Researcher: The target is a halobacterial output domain-containing protein from Halobellus, possibly just one domain of it: MEYSPRPETVSGAVVSAVADAEDVSPLELTPLASVLDPDALDALFASDSMAIEEVRFDYEGYTVVIDDNRDVTLLE

The starting binder is a 126-residue nanobody: QVQLVESGGGLVQAGGSLRLSCAASGRTISDLGIGWFRQAPGKEREIVGAINLKKGVEYYADSVRGRVTISRDYAQNTVYLQMNSLKPEDTAVYYCAASLDGDTLISLGESEYDYWGQGTQVTVSS

The two are predicted to dock like this:
């Protein structure tokens, strides 16, 4: 199958998770860039010289939690 | 110029909890990045967690997986480190540090922090 259920970037995964939770297109969400720099977020997880357990921030009314496997969990 | 004072350290039994405080003066914490570091005897200082208070982003190191939470009280200009399920290997001097660069999402290296507290000792007995 040519469709991947996991975006290649952490920022893409966040938007996809929230869009799925809201049952809307990603284009209908508040842009992630209005909350934080998506490229900086992606860069944080691209470095393999740092041991990241968890990153958290608020987006679209959720607390977004990203773990060391780049799995996104949404908390209300 | 920012001054940071840690408090709340002490002796605790394994499995216990402590809340450390980092009281800041000279600047409102809402403009700062705050990092919590620790240094165990004979070891290099390591990051425990960090918060970018301007952006509201929190970071936690793998070594404290699921046991640590950073919180804040803007009225007291204070950041807290809540530590639960403490283990003997958590024994260390704990430091808070501040960065004036609120545009960097999270600062992970010691050299990225401009101001440091004097440290508070946490000792976890078995």
């Amino acid at each position: 199958m040519e469709y991947s259920p996991r975006p290649e970037t952490v920022s893409g995964a966040v938007v996809s998770a929230v869009a799925d939770a809201e049952d809307v297109s990603p284009l209908e969400l508040t842009p992630l860039a209005s909350v934080l720099d998506p490229d900086a977020l992606d860069a944080l997880f691209a470095s393999d010289s740092m041991a990241i357990e968890e990153v958290r921030f608020d987006y679209e009314g959720y607390t977004v939690v990203i773990d060391d496997n780049r799995d996104v969990t949404l908390l209300e | 110029q920012v001054q940071l004072v840690e408090s709340g350290g002490g002796l605790v039994q394994a499995g216990g909890s402590l809340r450390l405080s980092c009281a800041a003066s000279g600047r409102t914490i809402s403009d700062l990045g705050i990092g919590w570091f620790r240094q165990a005897p004979g070891k290099e200082r390591e990051i425990v967690g960090a918060i970018n208070l301007k952006k509201g982003v929190e970071y936690y190191a793998d070594s404290v997986r699921g046991r640590v939470t950073i919180s804040r009280d803007y009225a007291q200009n204070t950041v807290y480190l809540q530590m639960n399920s403490l283990k003997p290997e958590d024994t260390a001097v704990y430091y808070c540090a501040a960065s004036l660069d609120g545009d960097t999402l999270i600062s992970l290296g010691e050299s990225e922090y401009d101001y440091w507290g004097q440290g508070t000792q946490v000792t976890v007995s078995s």

Where is the site?

Modeller: It spans the target's helical residues V35, A40, L41 and L44, a strand from E53 to D58, and loop residues L36, M50, A51, I52 and D68. Numbering is sequential along each chain, with no antibody scheme. All structures and outcomes here are computed, and none is measured. The starting nanobody has no reliable pose, and each design is compared with the best so far, the incumbent.

Researcher: Would G56N/Y59S, both in CDR2, hurt how this binder sticks to the target?

Modeller: No, it should help, according to the prediction. A defined pose appears, in which binder N56 hydrogen-bonds to target D58 and the small S59 lightly touches target I52, E54 and V55. Removing a bulky ring may let the binder approach the strand, but the swaps come together, so neither gets sole credit. This becomes the incumbent.

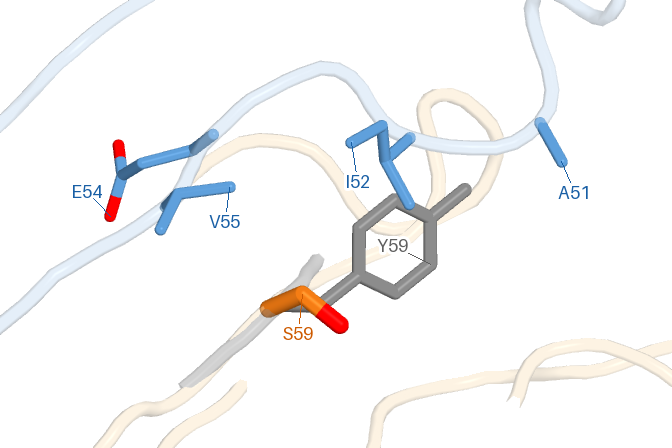
Y59S near target A51, I52, E54 and V55, with the old side chain gray, the new one orange and target residues blue. Here and below, any dashes link polar atoms that lie close in one sampled model; the discussion ignores those that don't recur across predictions.

Researcher: How would V57E, also in CDR2, change the interaction?

Modeller: It is predicted to weaken it greatly. Binder V57 brushes target L36, V55, R56 and F57, whereas the glutamate version has no dependable pose. Those neighbours are mostly hydrophobic, so burying a carboxylate among them is probably costly, even with an arginine nearby. Valine stays.

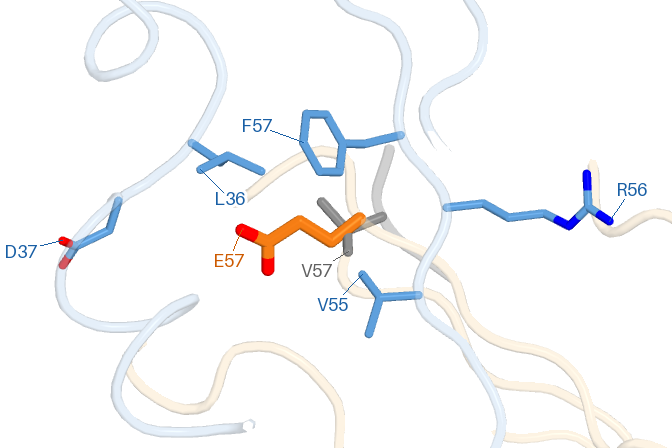
V57E beside target L36, D37, V55, R56 and F57.

Researcher: Suppose someone swapped in K55I in CDR2. Would that be an upgrade for binding?

Modeller: Yes, a predicted upgrade. Binder K55 only grazes target V35, while isoleucine grazes L36 as well. A nonpolar side chain plausibly suits those greasy residues better than a charged one. Binder L105 loses its packing against target L44, but the design still becomes the incumbent.

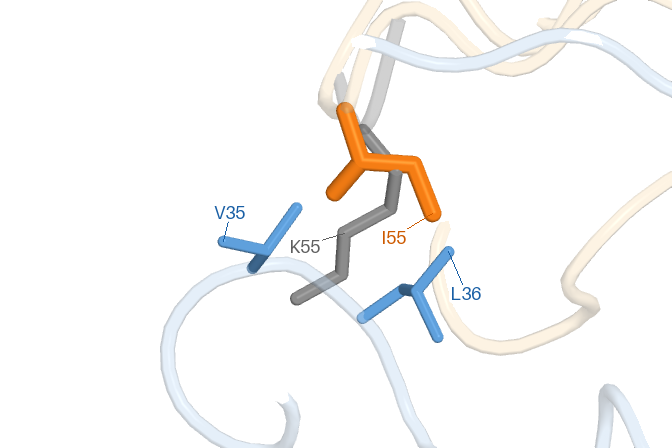
K55I next to target V35 and L36.

Researcher: Does V57L/S59Y strengthen the binder's hold?

Modeller: No, modelled binding gets weaker. Binder L57 rests against target V55 and F57, and Y59 against target I52, where the old side chains made only light contact. Binder N56 regains a hydrogen bond to target D58, and binder D62 settles against target A51. However, binder L108 loses its packing with I52, so the tyrosine may be competing with CDR3 for that surface. Neither swap is kept.

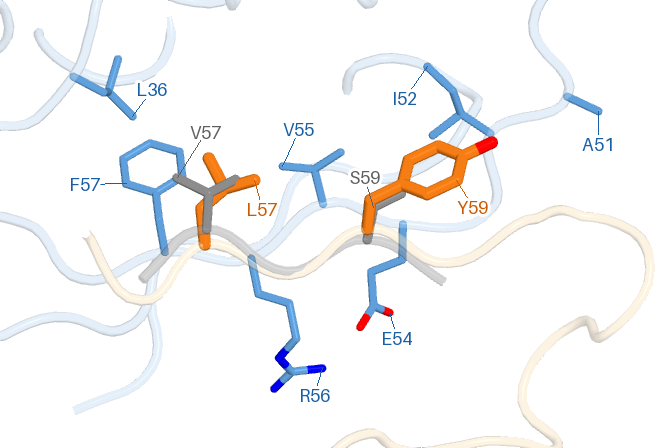
V57L/S59Y with target L36, I52, E54, V55 and F57.

Researcher: Say we engineered in V57L alone. Gain, loss, or no real change?

Modeller: A predicted loss. Leucine again sits more firmly than valine against target V55 and F57, though valine's faint contacts with target L36 and R56 drop away. The contacts don't really explain the decline, but being hydrophobic is evidently not sufficient here. Valine remains.

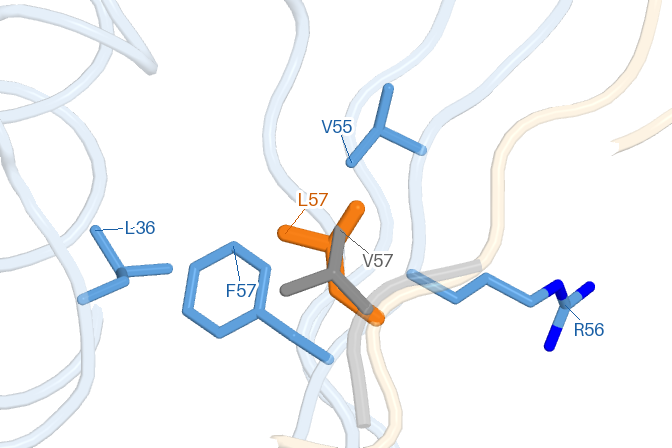
V57L among target L36, V55, R56 and F57.

Researcher: What is the expected outcome of I106N/L108I in CDR3?

Modeller: Probably diminished binding. Binder I106 nestles against target L44, which asparagine scarcely reaches. At binder position 108, isoleucine keeps leucine's contact with target I52 and adds M50. Putting a polar amide in a hydrophobic contact is the likelier culprit, although the pair doesn't isolate it. The incumbent stands.

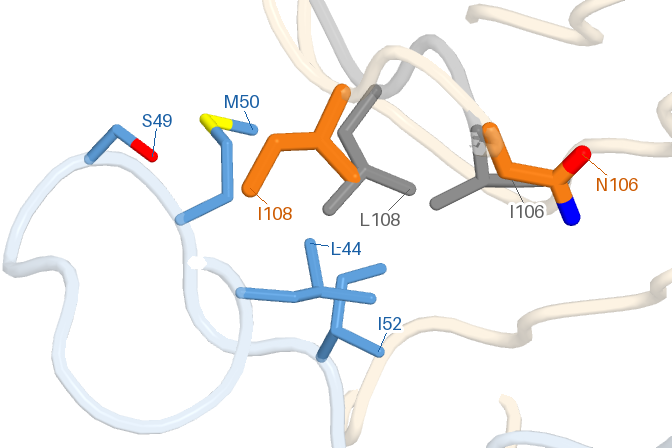
I106N/L108I facing target L44, S49, M50 and I52.

Researcher: Would S59N hurt binding?

Modeller: Yes, it's predicted to hurt badly. Binder S59 lies lightly against target I52, E54 and V55, and with asparagine the binder has no clear placement. Both side chains are polar, so I suspect the amide's extra size or its geometry is the problem. Serine is retained.

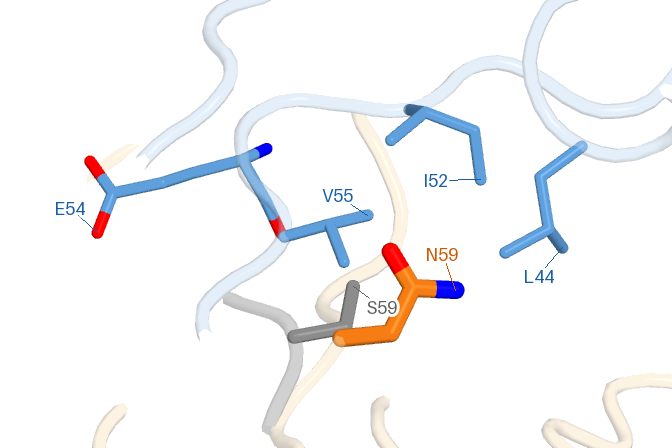
S59N near target L44, I52, E54 and V55.

Researcher: How would E58D/S59Y in CDR2 change the interaction?

Modeller: It would weaken it sharply, by the prediction. Binder E58 makes a backbone-to-backbone hydrogen bond with target R56, and S59 skims the neighbouring residues. After the swaps, no trustworthy pose remains. Aspartate can make the same backbone bond in principle, but it is shorter and less suited to strands, while tyrosine adds bulk. Either could be responsible, and both are dropped.

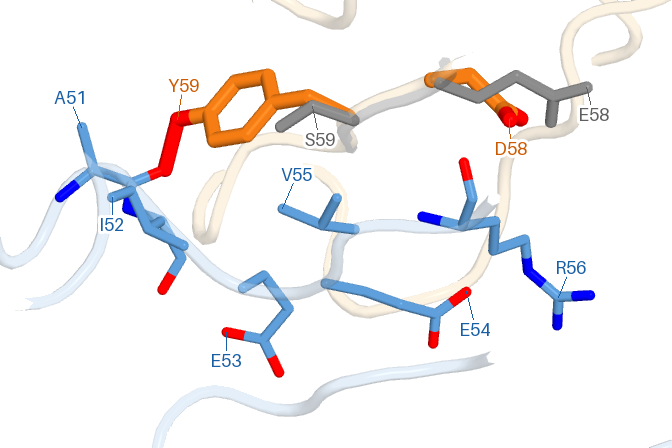
E58D/S59Y along target A51 through R56.

Researcher: Suppose we swap in L108W in CDR3. Is that an upgrade?

Modeller: Yes, an upgrade in the prediction. Binder L108 leans on target I52. Tryptophan covers both I52 and M50, and hydrogen-bonds to the M50 backbone. Its broad ring with an NH donor seems well matched to a greasy loop with an available backbone carbonyl. Although binder I106 loses its packing against target L44, this is the new incumbent.

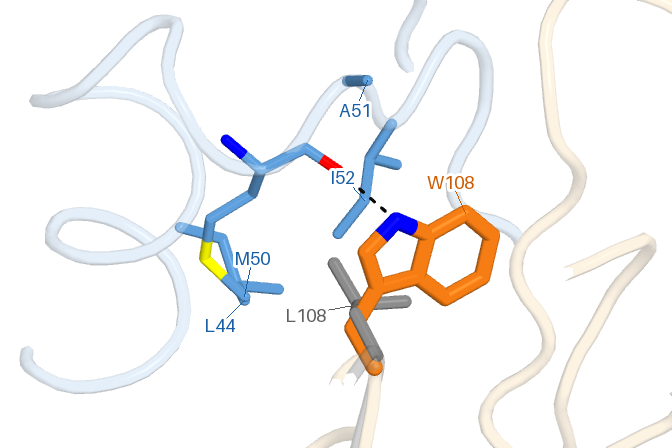
L108W with target L44, M50, A51 and I52.

Researcher: Does S59K strengthen the hold on the target?

Modeller: No, predicted binding gets much weaker. In this incumbent, binder S59 hydrogen-bonds to the backbone of target E54. With lysine, the pose becomes uncertain. A positive charge might look attractive near a glutamate, but serine's partner is the backbone, and a long charged chain probably fits poorly so close to it. Serine stays.

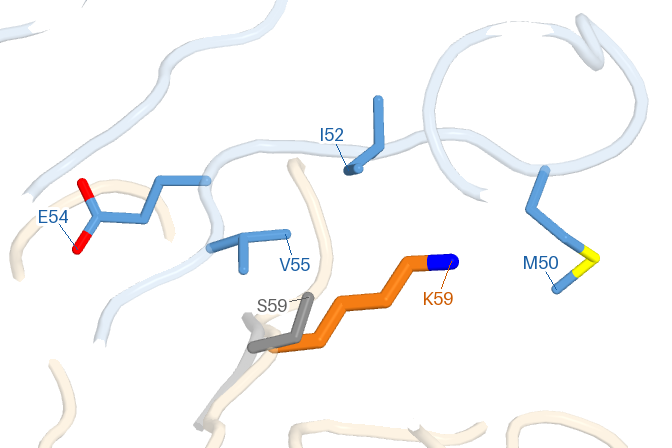
S59K beside target M50, I52, E54 and V55.

Researcher: Say we engineered I55S/N56Y into CDR2. Gain, loss, or no real change?

Modeller: A large predicted loss. Binder I55 brushes target V35 and L36, while serine reaches only V35. Binder Y56 merely grazes target R56 and F57, as asparagine does, and binder S59 loses its bond to the target E54 backbone. Less hydrophobic cover and unproductive bulk could both contribute, so the incumbent holds.

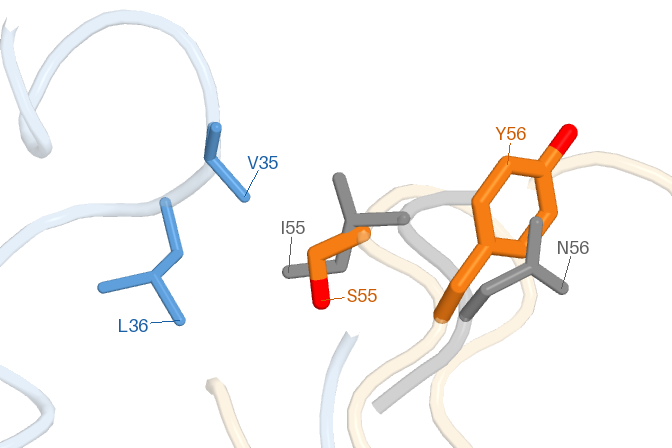
I55S/N56Y near target V35 and L36.

Researcher: What is the expected outcome of N56D/S59N?

Modeller: Probably much diminished binding. Binder N56 has faint contact with target R56 and F57, and S59 has its bond to the E54 backbone, but the new design finds no settled position. Aspartate might be repelled by target D58. Still, S59N alone unsettles the earlier incumbent, so it may be explanation enough. Neither swap carries forward.

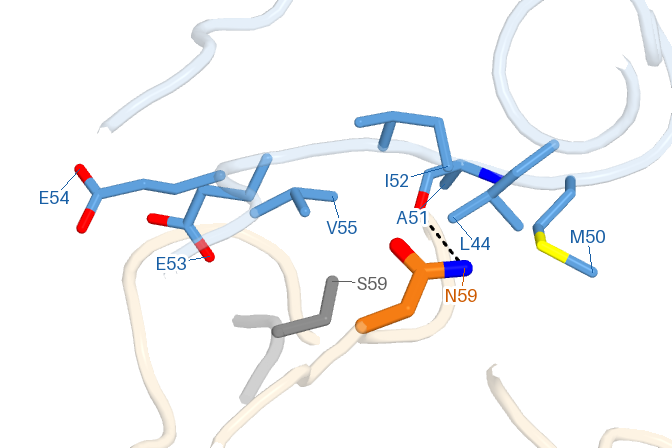
The S59N swap with target L44 and M50 through V55.

Researcher: Would G109R in CDR3 hurt how the binder sticks?

Modeller: No, the prediction shows no real effect. Binder G109 has no consistent target contact, and arginine just skims target M50, forming no salt bridge. Binder I106 recovers its packing against target L44, without a net benefit. The incumbent keeps its glycine.

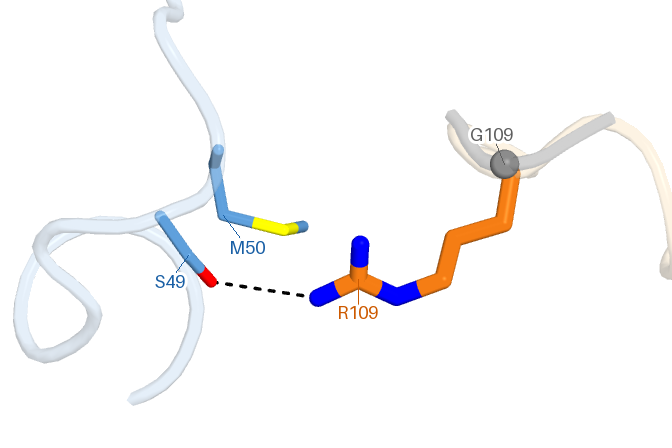
G109R near target S49 and M50.

Researcher: How would S59Y on its own change the interaction?

Modeller: It is expected to weaken it severely. The serine that bonds to the target E54 backbone gives way to a large ring, and the pose is no longer reliable. Tyrosine does keep a pose alongside V57L earlier, but that design also falls behind. Together with asparagine and lysine, this suggests little spare room at binder position 59. Serine stays.

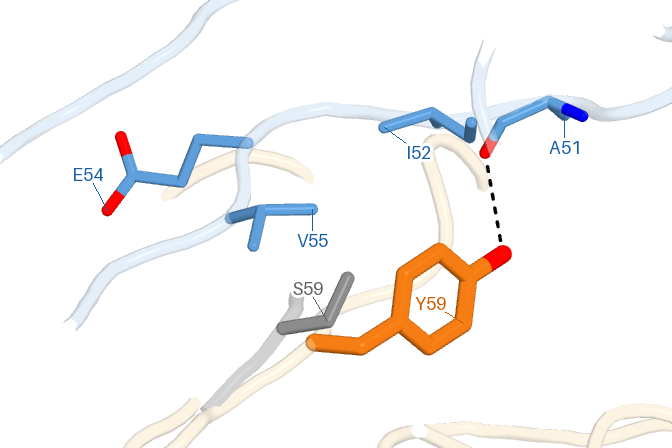
S59Y against target A51, I52, E54 and V55.

Researcher: Suppose someone swapped in N56G/V57F. Would that be an upgrade?

Modeller: Yes, a modelled upgrade. Where binder V57 makes only glancing contacts, phenylalanine beds into target L36, L41, L44, V55 and F57. Its ring seems to fill a pocket between helix and strand, reaching helical residues that leucine does not. Binder G56, the original residue, lightly touches target R56 and F57 as asparagine does, plus D58. Binder I106 regains target L44, while S59 loses its bond to target E54, so that bond appears dispensable. The ring is the tempting explanation, but glycine's flexibility may matter too. Both swaps enter the incumbent.

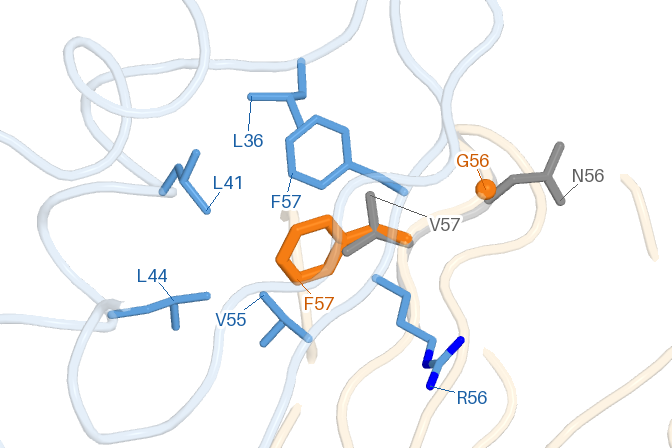
N56G/V57F with target L36, L41, L44, V55, R56 and F57.

Researcher: Does G33I/G109R strengthen binding?

Modeller: No, predicted binding stays roughly where it was. Binder position 33, in CDR1, and position 109 make no lasting contact with the target before or after the swaps. The larger side chains seem to add nothing at the interface, and the incumbent is unchanged.

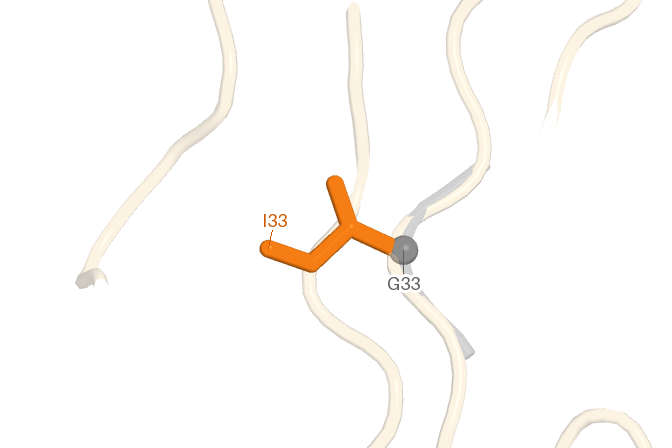
G33I, with no target residue close enough to be drawn.

Researcher: Say we engineered only G109R into this incumbent. Gain, loss, or no real change?

Modeller: A large predicted loss. Arginine grazes target M50, where glycine makes no regular contact, but the bigger changes lie elsewhere. Binder I55 now presses against target V35 and L36 and forms a backbone bond with target D58. Meanwhile, binder F57 loses target L36 and L41, and binder L105 loses L36. The pose seems to shift at the expense of its hydrophobic centre. The contacts don't explain why the same swap is tolerated in the earlier incumbent, or alongside G33I. Glycine stays.

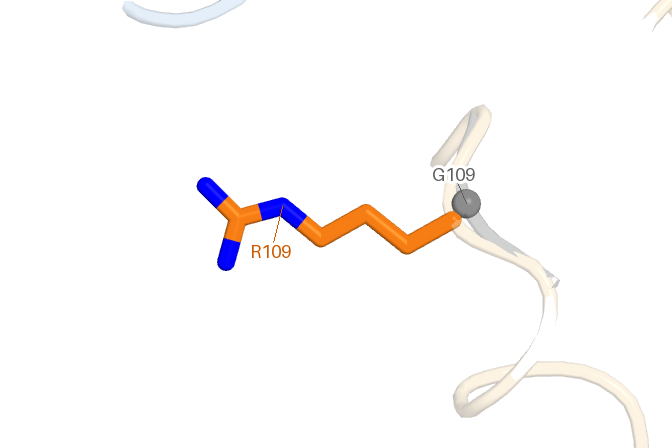
G109R, with the old binder laid onto the new pose and no target residue close enough to be drawn.

Researcher: Which design comes out best overall?

Modeller: The incumbent carrying K55I/V57F/Y59S/L108W, with position 56 back at glycine. It is predicted to bind far better than the start, with a confidently modelled interface, though real binding is unknown. Its sequence is: QVQLVESGGGLVQAGGSLRLSCAASGRTISDLGIGWFRQAPGKEREIVGAINLKIGFESYADSVRGRVTISRDYAQNTVYLQMNSLKPEDTAVYYCAASLDGDTLISWGESEYDYWGQGTQVTVSS

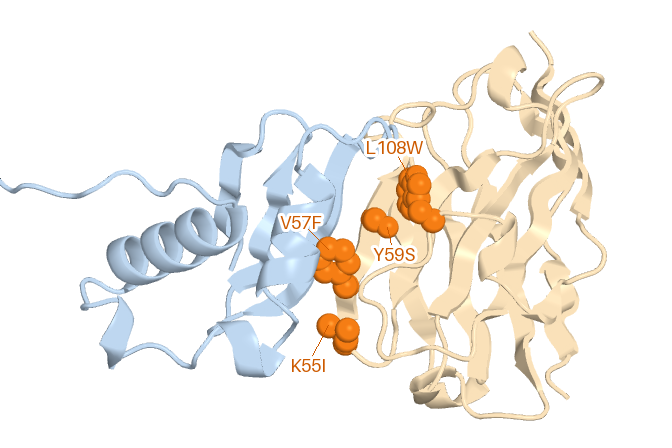
The whole final complex, with the target pale blue, the binder pale orange and side chains that differ from the start as orange spheres.

Researcher: So what does this target want from a binder?

Modeller: The predictions favor hydrophobic packing beside a paired strand. An aromatic ring at binder position 57, accompanied by G56, fills the pocket around target L36, L41, L44, V55 and F57. In CDR3, nonpolar L105 covers target L36, A40 and L41, I106 meets target L44, and W108 lies over target M50 and I52 while bonding to the M50 backbone. Binder position 55 does best with nonpolar isoleucine.

The pairing runs through backbone bonds from binder E58 to target R56, framework Y60 to target E53 and E54, and framework D62 to target A51. Framework R65 adds salt bridges to target E53 and D68, although binder D62 sits near D68's like charge. Within that stretch, the predictions favor a small serine at binder position 59.

They argue against asparagine, lysine or tyrosine at 59, glutamate or leucine at 57, and, more tentatively, polar replacements at 55 and 106. Arginine at 109 brings no predicted benefit and can pull the hydrophobic contacts apart.